# Designing a minibinder against a bacterial thioredoxin

The target is a bacterial thiol-disulfide isomerase, or thioredoxin.

Target sequence: MTIRSLAASASTIALCLIGAPGAGIAGETARNLAAPLAVAEAQRTAPNFAGISNWFNSAPLNIANLRGKVVLVDFWTYGCVNCVNTLPHVTQLYAKYRDRGLVVVGIHTPEFPFERSASNVQAALKRHGISYPVAQDNDSQTWNAYRNQYWPAQYIIDQSGKIVFQHDGEGQYEEMDRTIARLLNASS

Starting binder: MEKEVIYEVLHKGILSRLVITKDGKKFLEQRRADPDEPYEVIMEGDDEQFEEALEDYKKLKEQ

Co-folded model of the target and the binder:
């Protein structure tokens, strides 16, 4: 039985240090392109919850103090049926993962002046059974810091504080679930 | 069940209506403009909350 290991005696000598004909090429100063360096990935650090008028169900939260947690941010207003339709799904994710390192933060950003009322927001929280933290963003400062443009919209922030998922409108709840699970499993 | 529709508007694909029931309760209700969804109650309000919402929704006709 002859087994020939042709261990590729493939030479490691690809390090041909052959004298380039000298590095004497001077005067090529215009080749350094000032092209901006691409960030290795498009993920950005999640902004803080800026300019919050009131917090419900929680003491005030700071995104920097949530390092090590997965954070689901939900932009909503109670005067929006698309947002209301999303709330059961966000509540299910909270129930499923809250003991495993998920923090949910609802950002209530009013579309209309009547939605600025703290008592109306509190009534909506009770009506929809919302027990996770909610921040009242009456001046849209958190909305603007996130560059958000839609009701509803969701952002998932990883344990290092980077936004890794963004969605506008209803839907994609299974994809949110998979993203949260992946992040939480990677940290265990 | 009888509701009086005080105001109704389509905005961003959502039909919104302000209604008063026969027993005098005041609601904001919405549905998506896509077909044949029932209206959902979004807010039950007192007279001031209802009038504030009504004023805010009327301003949408300027758009």
């Amino acid at each position: 039985m002859t087994i020939r290991s042709l261990a590729a005696s493939a030479s490691t000598i690809a390090l041909c240090l052959i004298g380039a004909p000298g590095a004497g090429i001077a005067g090529e100063t215009a080749r350094n392109l000032a092209a901006p360096l691409a960030v290795a990935e498009a993920q950005r650090t999640a902004p803080n919850f800026a300019g919050i008028s009131n917090w419900f169900n929680s003491a005030p939260l700071n995104i920097a103090n949530l390092r090590g947690k997965v954070v689901l941010v939900d932009f909503w207003t109670y005067g929006c049926v698309n947002c209301v339709n999303t709330l059961p799904h966000v509540t299910q994710l909270y129930a499923k993962y809250r003991d495993r390192g998920l923090v949910v933060v609802g950002i209530h950003t009013p579309e209309f002046p009547f939605e600025r009322s703290a008592s109306n927001v509190q009534a909506a929280l009770k009506r929809h059974g919302i027990s996770y933290p909610v921040a009242q963003d009456n001046d849209s400062q958190t909305w603007n810091a996130y560059r958000n443009q839609y009701w509803p919209a969701q952002y998932i922030i990883d344990q290092s504080g980077k936004i890794v998922f963004q969605h506008d409108g209803e839907g994609q709840y299974e994809e949110m679930d998979r993203t949260i699970a992946r992040l939480l499993n990677a940290s265990s | 069940m009888e509701k009086e529709v005080i105001y109704e508007v389509l905005h961003k694909g959502i039909l919104s209506r302000l209604v008063i029931t026969k027993d005098g309760k005041k609601f904001l209700e919405q549905r998506r403009a896509d077909p044949d969804e029932p209206y959902e109650v979004i807010m039950e309000g007192d007279d001031e909350q209802f009038e504030e919402a009504l004023e805010d929704y009327k301003k949408l006709k300027e758009q």

Every structure and every effect on binding here is computed rather than measured, and reflects how a prediction model judges the interface.

## T21S and D56E

Q: What happens with T21S in the binder's second strand and D56E in its helix?

A: Predicted affinity decreases sharply, and no reliable complex emerges. T21 has no steady target contact, but D56 lies against target F112, P113 and F114 and hydrogen-bonds to the F114 backbone. The longer glutamate may spoil that fit, although the mutations are not separated. The starting binder remains the parent, the best design so far.

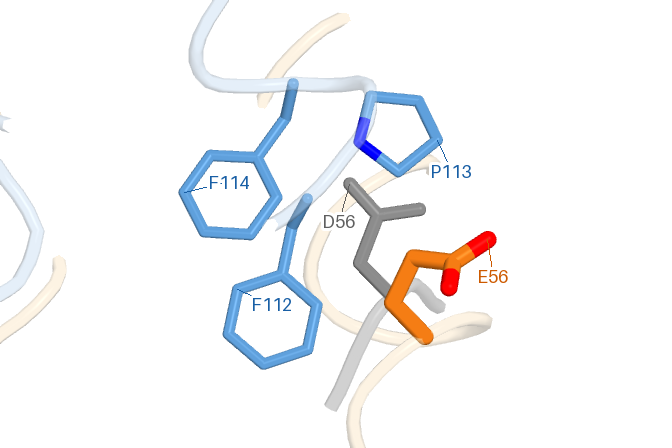
D56E beside target F112, P113 and F114, with the old side chain gray, the new one orange and target residues blue. Here and below, any dashes link polar atoms that lie close in one sampled model; only those that persist from model to model count as bonds in the text.

## I14K and A53I

Q: How does the binder fare with I14K in strand 2 and A53I in the helix?

A: This design outperforms the parent in silico. K14 keeps the contact with target V81 and adds C80. I53, like the alanine, meets target F114, while binder M43 loses touch with that ring. A larger hydrophobic side chain may cover it better, but either mutation could be responsible. Both carry forward.

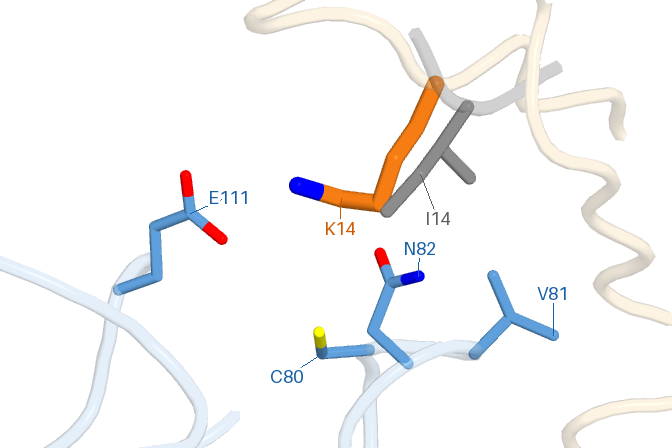
I14K with target C80, V81, N82 and E111.

## E40V

Q: What does E40V do in the binder's fourth strand?

A: It is expected to help, and joins the parent. Both side chains rest against target V81, so the likely difference is chemical: valine offers that hydrophobic residue a nonpolar neighbor in place of a charged one.

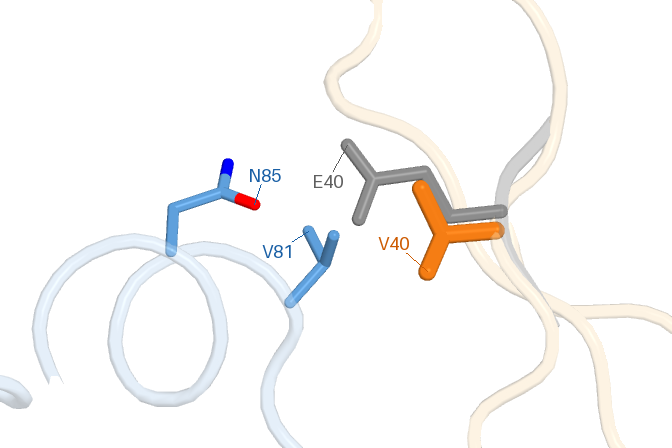
E40V near target V81 and N85.

## I53F and D56L

Q: What if the binder's helix takes I53F and D56L?

A: The design underperforms badly in silico and is dropped, with no dependable placement on the target. In the parent, both positions touch target F114. Leucine cannot make the aspartate's hydrogen bond, and phenylalanine may crowd the site.

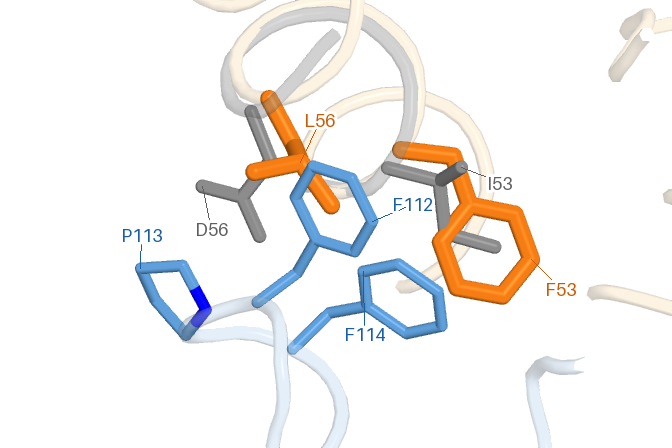
D56L and I53F laid onto the parent's pose, with target F112, P113 and F114.

## M43F and D56E

Q: How does D56E do alongside M43F in strand 4?

A: Predicted affinity decreases steeply, so neither is kept. Binder M43 only grazes target Y78 and R127, whereas F43 settles against Y78 and N120. E56 still touches target P113 and F114 but loses the backbone hydrogen bond, a plausible cost. Meanwhile, binder I42 trades target V81 for V84, and binder E44 gains a salt bridge to target R127.

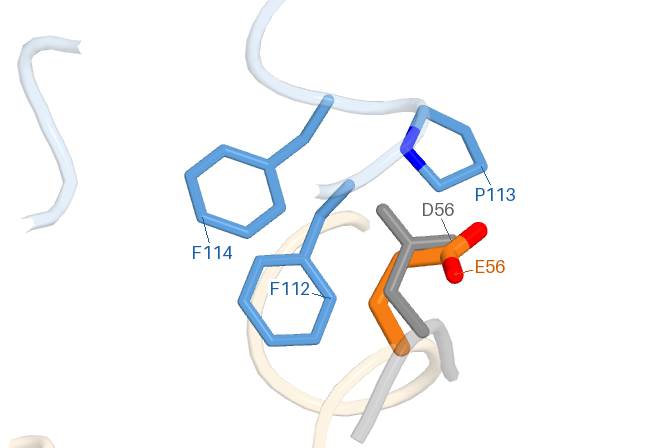
D56E with target F112, P113 and F114.

## I53L

Q: What comes of I53L, which swaps a helix residue for its isomer?

A: It is expected to hurt a great deal, and I53 stays. Leucine still meets target F114, and binder R32, I42 and M43 even gain contacts with target E170, Y78 and F114, respectively. The contacts do not explain the drop, though side-chain shape may matter.

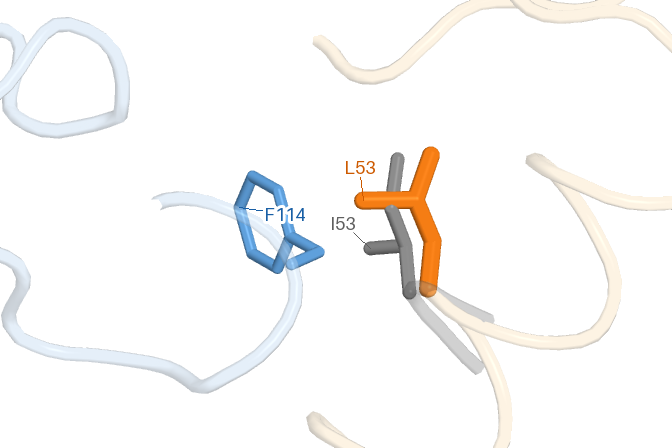
I53L next to target F114.

## R32V

Q: How does R32V in the binder's third strand compare with the parent?

A: Predicted affinity is essentially unchanged, and the parent stands. Arginine touches target N82 and forms a salt bridge with E170, while valine only brushes V81 and N82. Binder D56 also picks up target F112. The salt bridge appears dispensable.

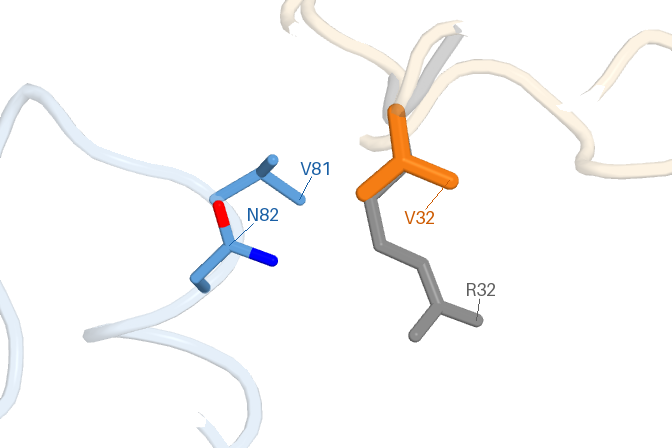
R32V near target V81 and N82, with the parent laid onto the new pose.

## K14V and Q30Y

Q: What about the strand mutations K14V and Q30Y?

A: Together they are expected to hurt severely, leaving the binding mode uncertain, and are discarded. In the parent, K14 touches target C80 and V81, and Q30 hydrogen-bonds to the backbone of target G79 and V81. A bulky tyrosine probably cannot reproduce the amide's geometry, though losing the lysine may also contribute.

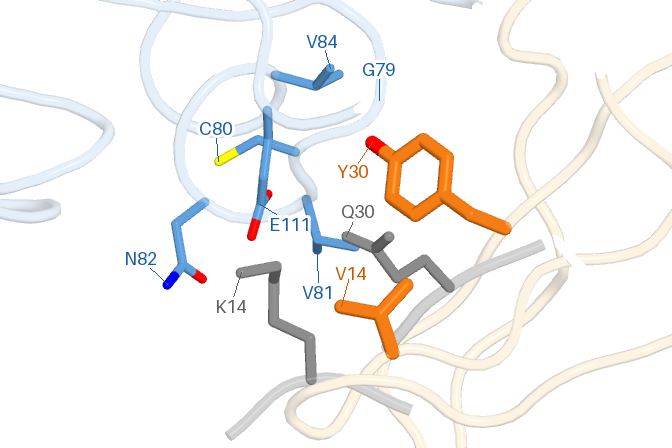
Q30Y and K14V with target G79, C80, V81, N82, V84 and E111.

## P35K and G45A

Q: What is the effect of P35K and G45A in the binder's loops?

A: Predicted affinity increases, and both enter the parent. Neither position has a steady target contact before or after. Elsewhere, binder D56 gains target F112 and binder R32 loses target N82. These shifts offer no clear explanation, though altered loop flexibility could act indirectly.

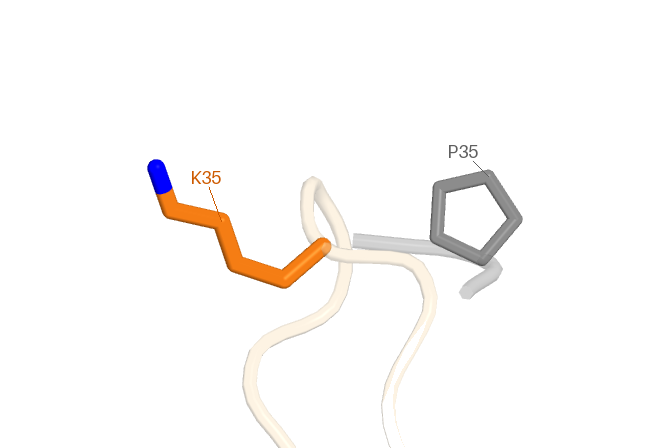
P35K with the previous parent laid onto the new pose and no target residue close enough to draw.

## I42W

Q: What happens when strand 4 takes I42W?

A: The design underperforms by a wide margin in silico, and its position on the target becomes unclear. Binder I42 nestles against target G79 and V81, and its backbone hydrogen-bonds to target R127. Tryptophan is probably too large for this spot, and isoleucine stays.

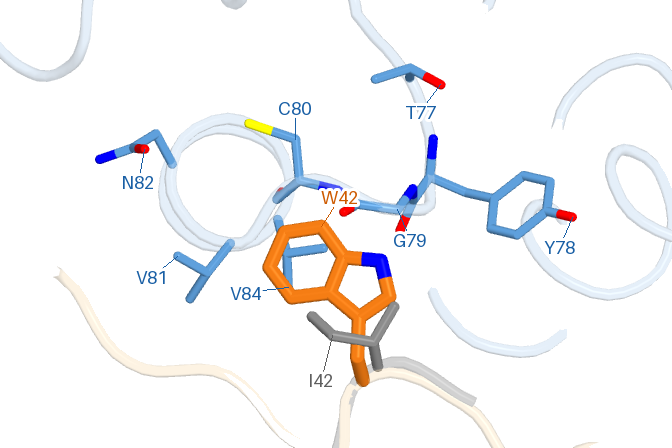
I42W laid onto the parent's pose, with target residues including Y78, G79, V81 and V84.

## H11L and K14I

Q: How do H11L in strand 1 and the reversion K14I fare?

A: They are expected to hurt and are not kept. L11 exchanges a hydrogen bond to target E111 for contact with F112. I14 retains target V81 but loses C80 and the salt bridge that K14 makes to E111 in this parent. Binder E52 gains contact with target F114, but losing polar partners for E111 plausibly matters more.

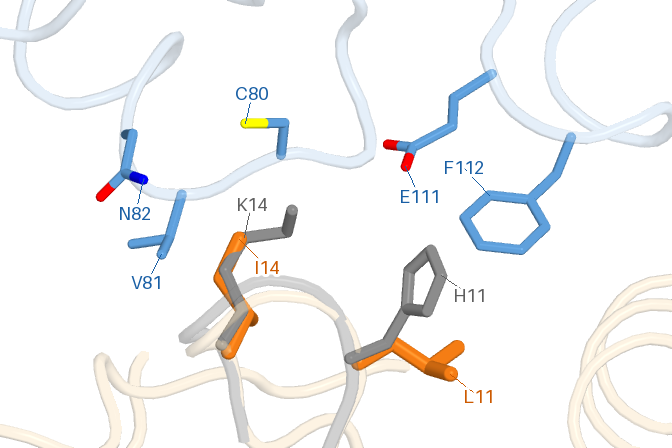
K14I and H11L with target C80, V81, N82, E111 and F112.

## R31L and I42V

Q: What follows from R31L in strand 3 and I42V in strand 4?

A: Predicted affinity decreases, so the parent stands. Position 31 loses its faint touch on target V81. V42 still meets target G79 and V81 but lacks the backbone hydrogen bond to R127. Binder H11 also loses its bond to target E111, and binder K14 its contact with C80, suggesting that the pair shifts how the sheet sits.

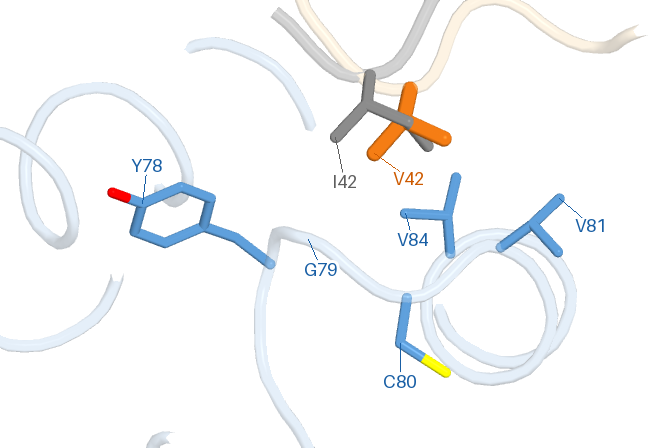
I42V with target Y78, G79, C80, V81 and V84.

## K12A and E52K

Q: What do K12A in a binder loop and E52K in the helix do?

A: The design roughly matches the parent in silico and is not adopted. A12 gives up the salt bridge to target E111, while K52 leans on target F114, which the glutamate only skims. Either both changes matter little or they offset each other.

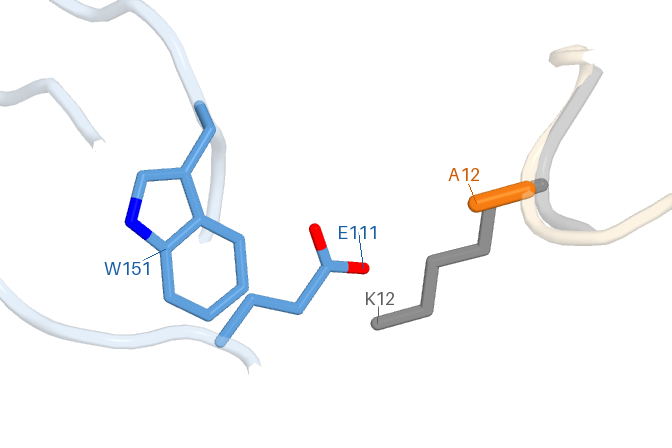
K12A near target E111 and W151.

## H11F and I42D

Q: How does the binder's sheet respond to H11F and I42D?

A: Predicted affinity decreases drastically, with no convincing complex, and both are dropped. Phenylalanine cannot make the histidine's hydrogen bond to target E111, and aspartate would put a charge against target G79 and V81. Either could account for the loss.

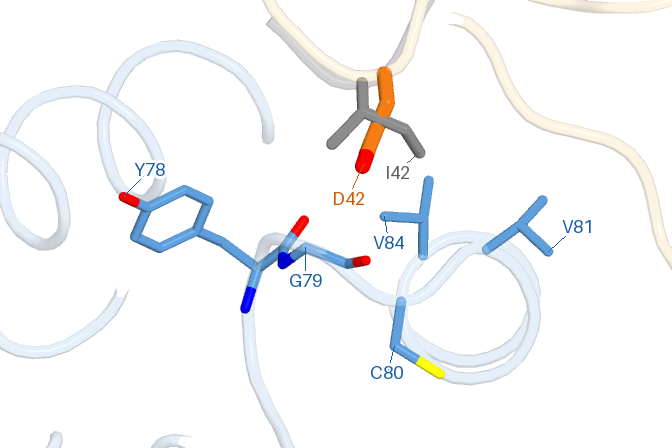
I42D laid onto the parent's pose, with target Y78, G79, C80, V81 and V84.

## D56V

Q: What does the helix mutation D56V do alone?

A: It is expected to hurt greatly, so D56 stays. Valine preserves the contacts with target F112, P113 and F114, and binder E52 gains F114, but the hydrogen bond to the F114 backbone disappears. Nonpolar contact apparently cannot replace it.

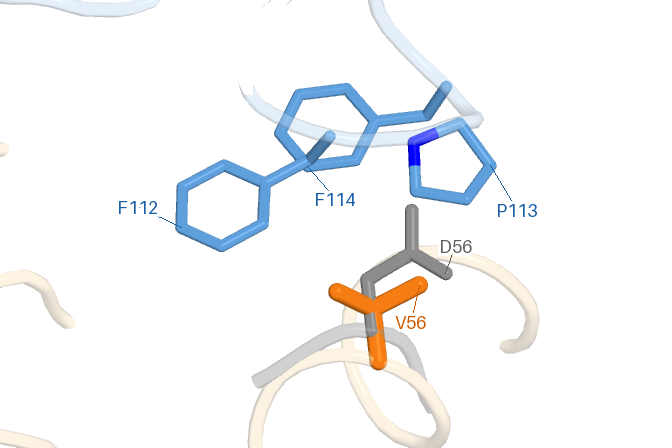
D56V beside target F112, P113 and F114.

## D56T

Q: And what about D56T, with a small polar side chain?

A: It underperforms in silico, though less than valine, and is set aside. Threonine keeps target F112 but loses P113, F114 and the hydrogen bond, while binder I42 and E52 gain target Y78 and F114, respectively. Polarity alone seems insufficient without aspartate's geometry.

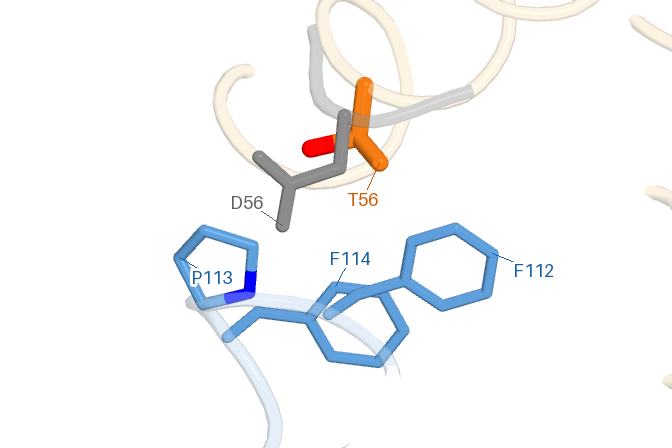
D56T beside target F112, P113 and F114.

## Q30Y and D34S

Q: How does Q30Y fare with the loop mutation D34S?

A: The design underperforms heavily in silico, cannot be placed reliably, and is dropped. Binder D34 has no steady target contact, so suspicion falls on losing Q30's bonds to the backbone of target G79 and V81. That fits both Q30Y designs, though neither isolates it.

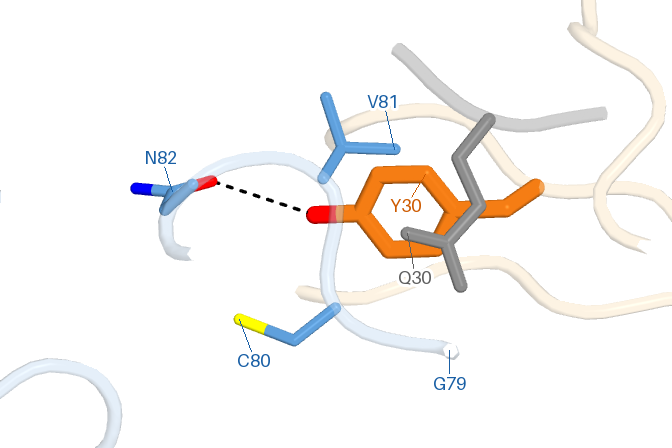
Q30Y with target G79, C80, V81 and N82.

## The final design: I14K, P35K, E40V, G45A and A53I

The best design overall carries these mutations and far outperforms the starting binder in silico, with a confidently modelled interface.

Final binder: MEKEVIYEVLHKGKLSRLVITKDGKKFLEQRRADKDEPYVVIMEADDEQFEEILEDYKKLKEQ

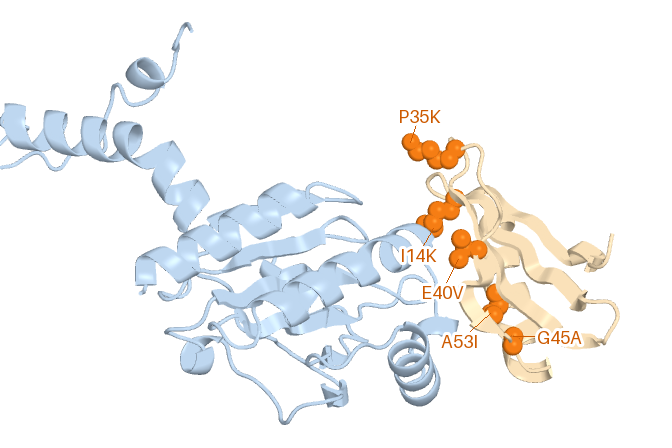
The final complex, with the target pale blue, the binder pale orange and side chains that differ from the start as orange spheres.

## What this target wants from a binder

The predictions favor hydrogen bonds to the target's backbone, surrounded by well-fitted nonpolar contacts. At target F112, P113 and F114, that means aspartate at binder position 56 and isoleucine rather than leucine at 53, with L28, Y57 and L60 completing the patch.

Around target G79 and V81, they favor valine over glutamate at binder position 40, isoleucine at 42 and probably glutamine at 30. Target E111 appears to prefer polar partners such as binder H11 and K14, whereas the salt bridges from binder K12 and R32 look optional.

The predictions argue against replacing binder D56, putting a bulky ring at 42 and, less certainly, introducing tyrosine at 30 or a charge at 42. Extra contacts alone are a poor guide, since several designs gain them while predicted affinity decreases.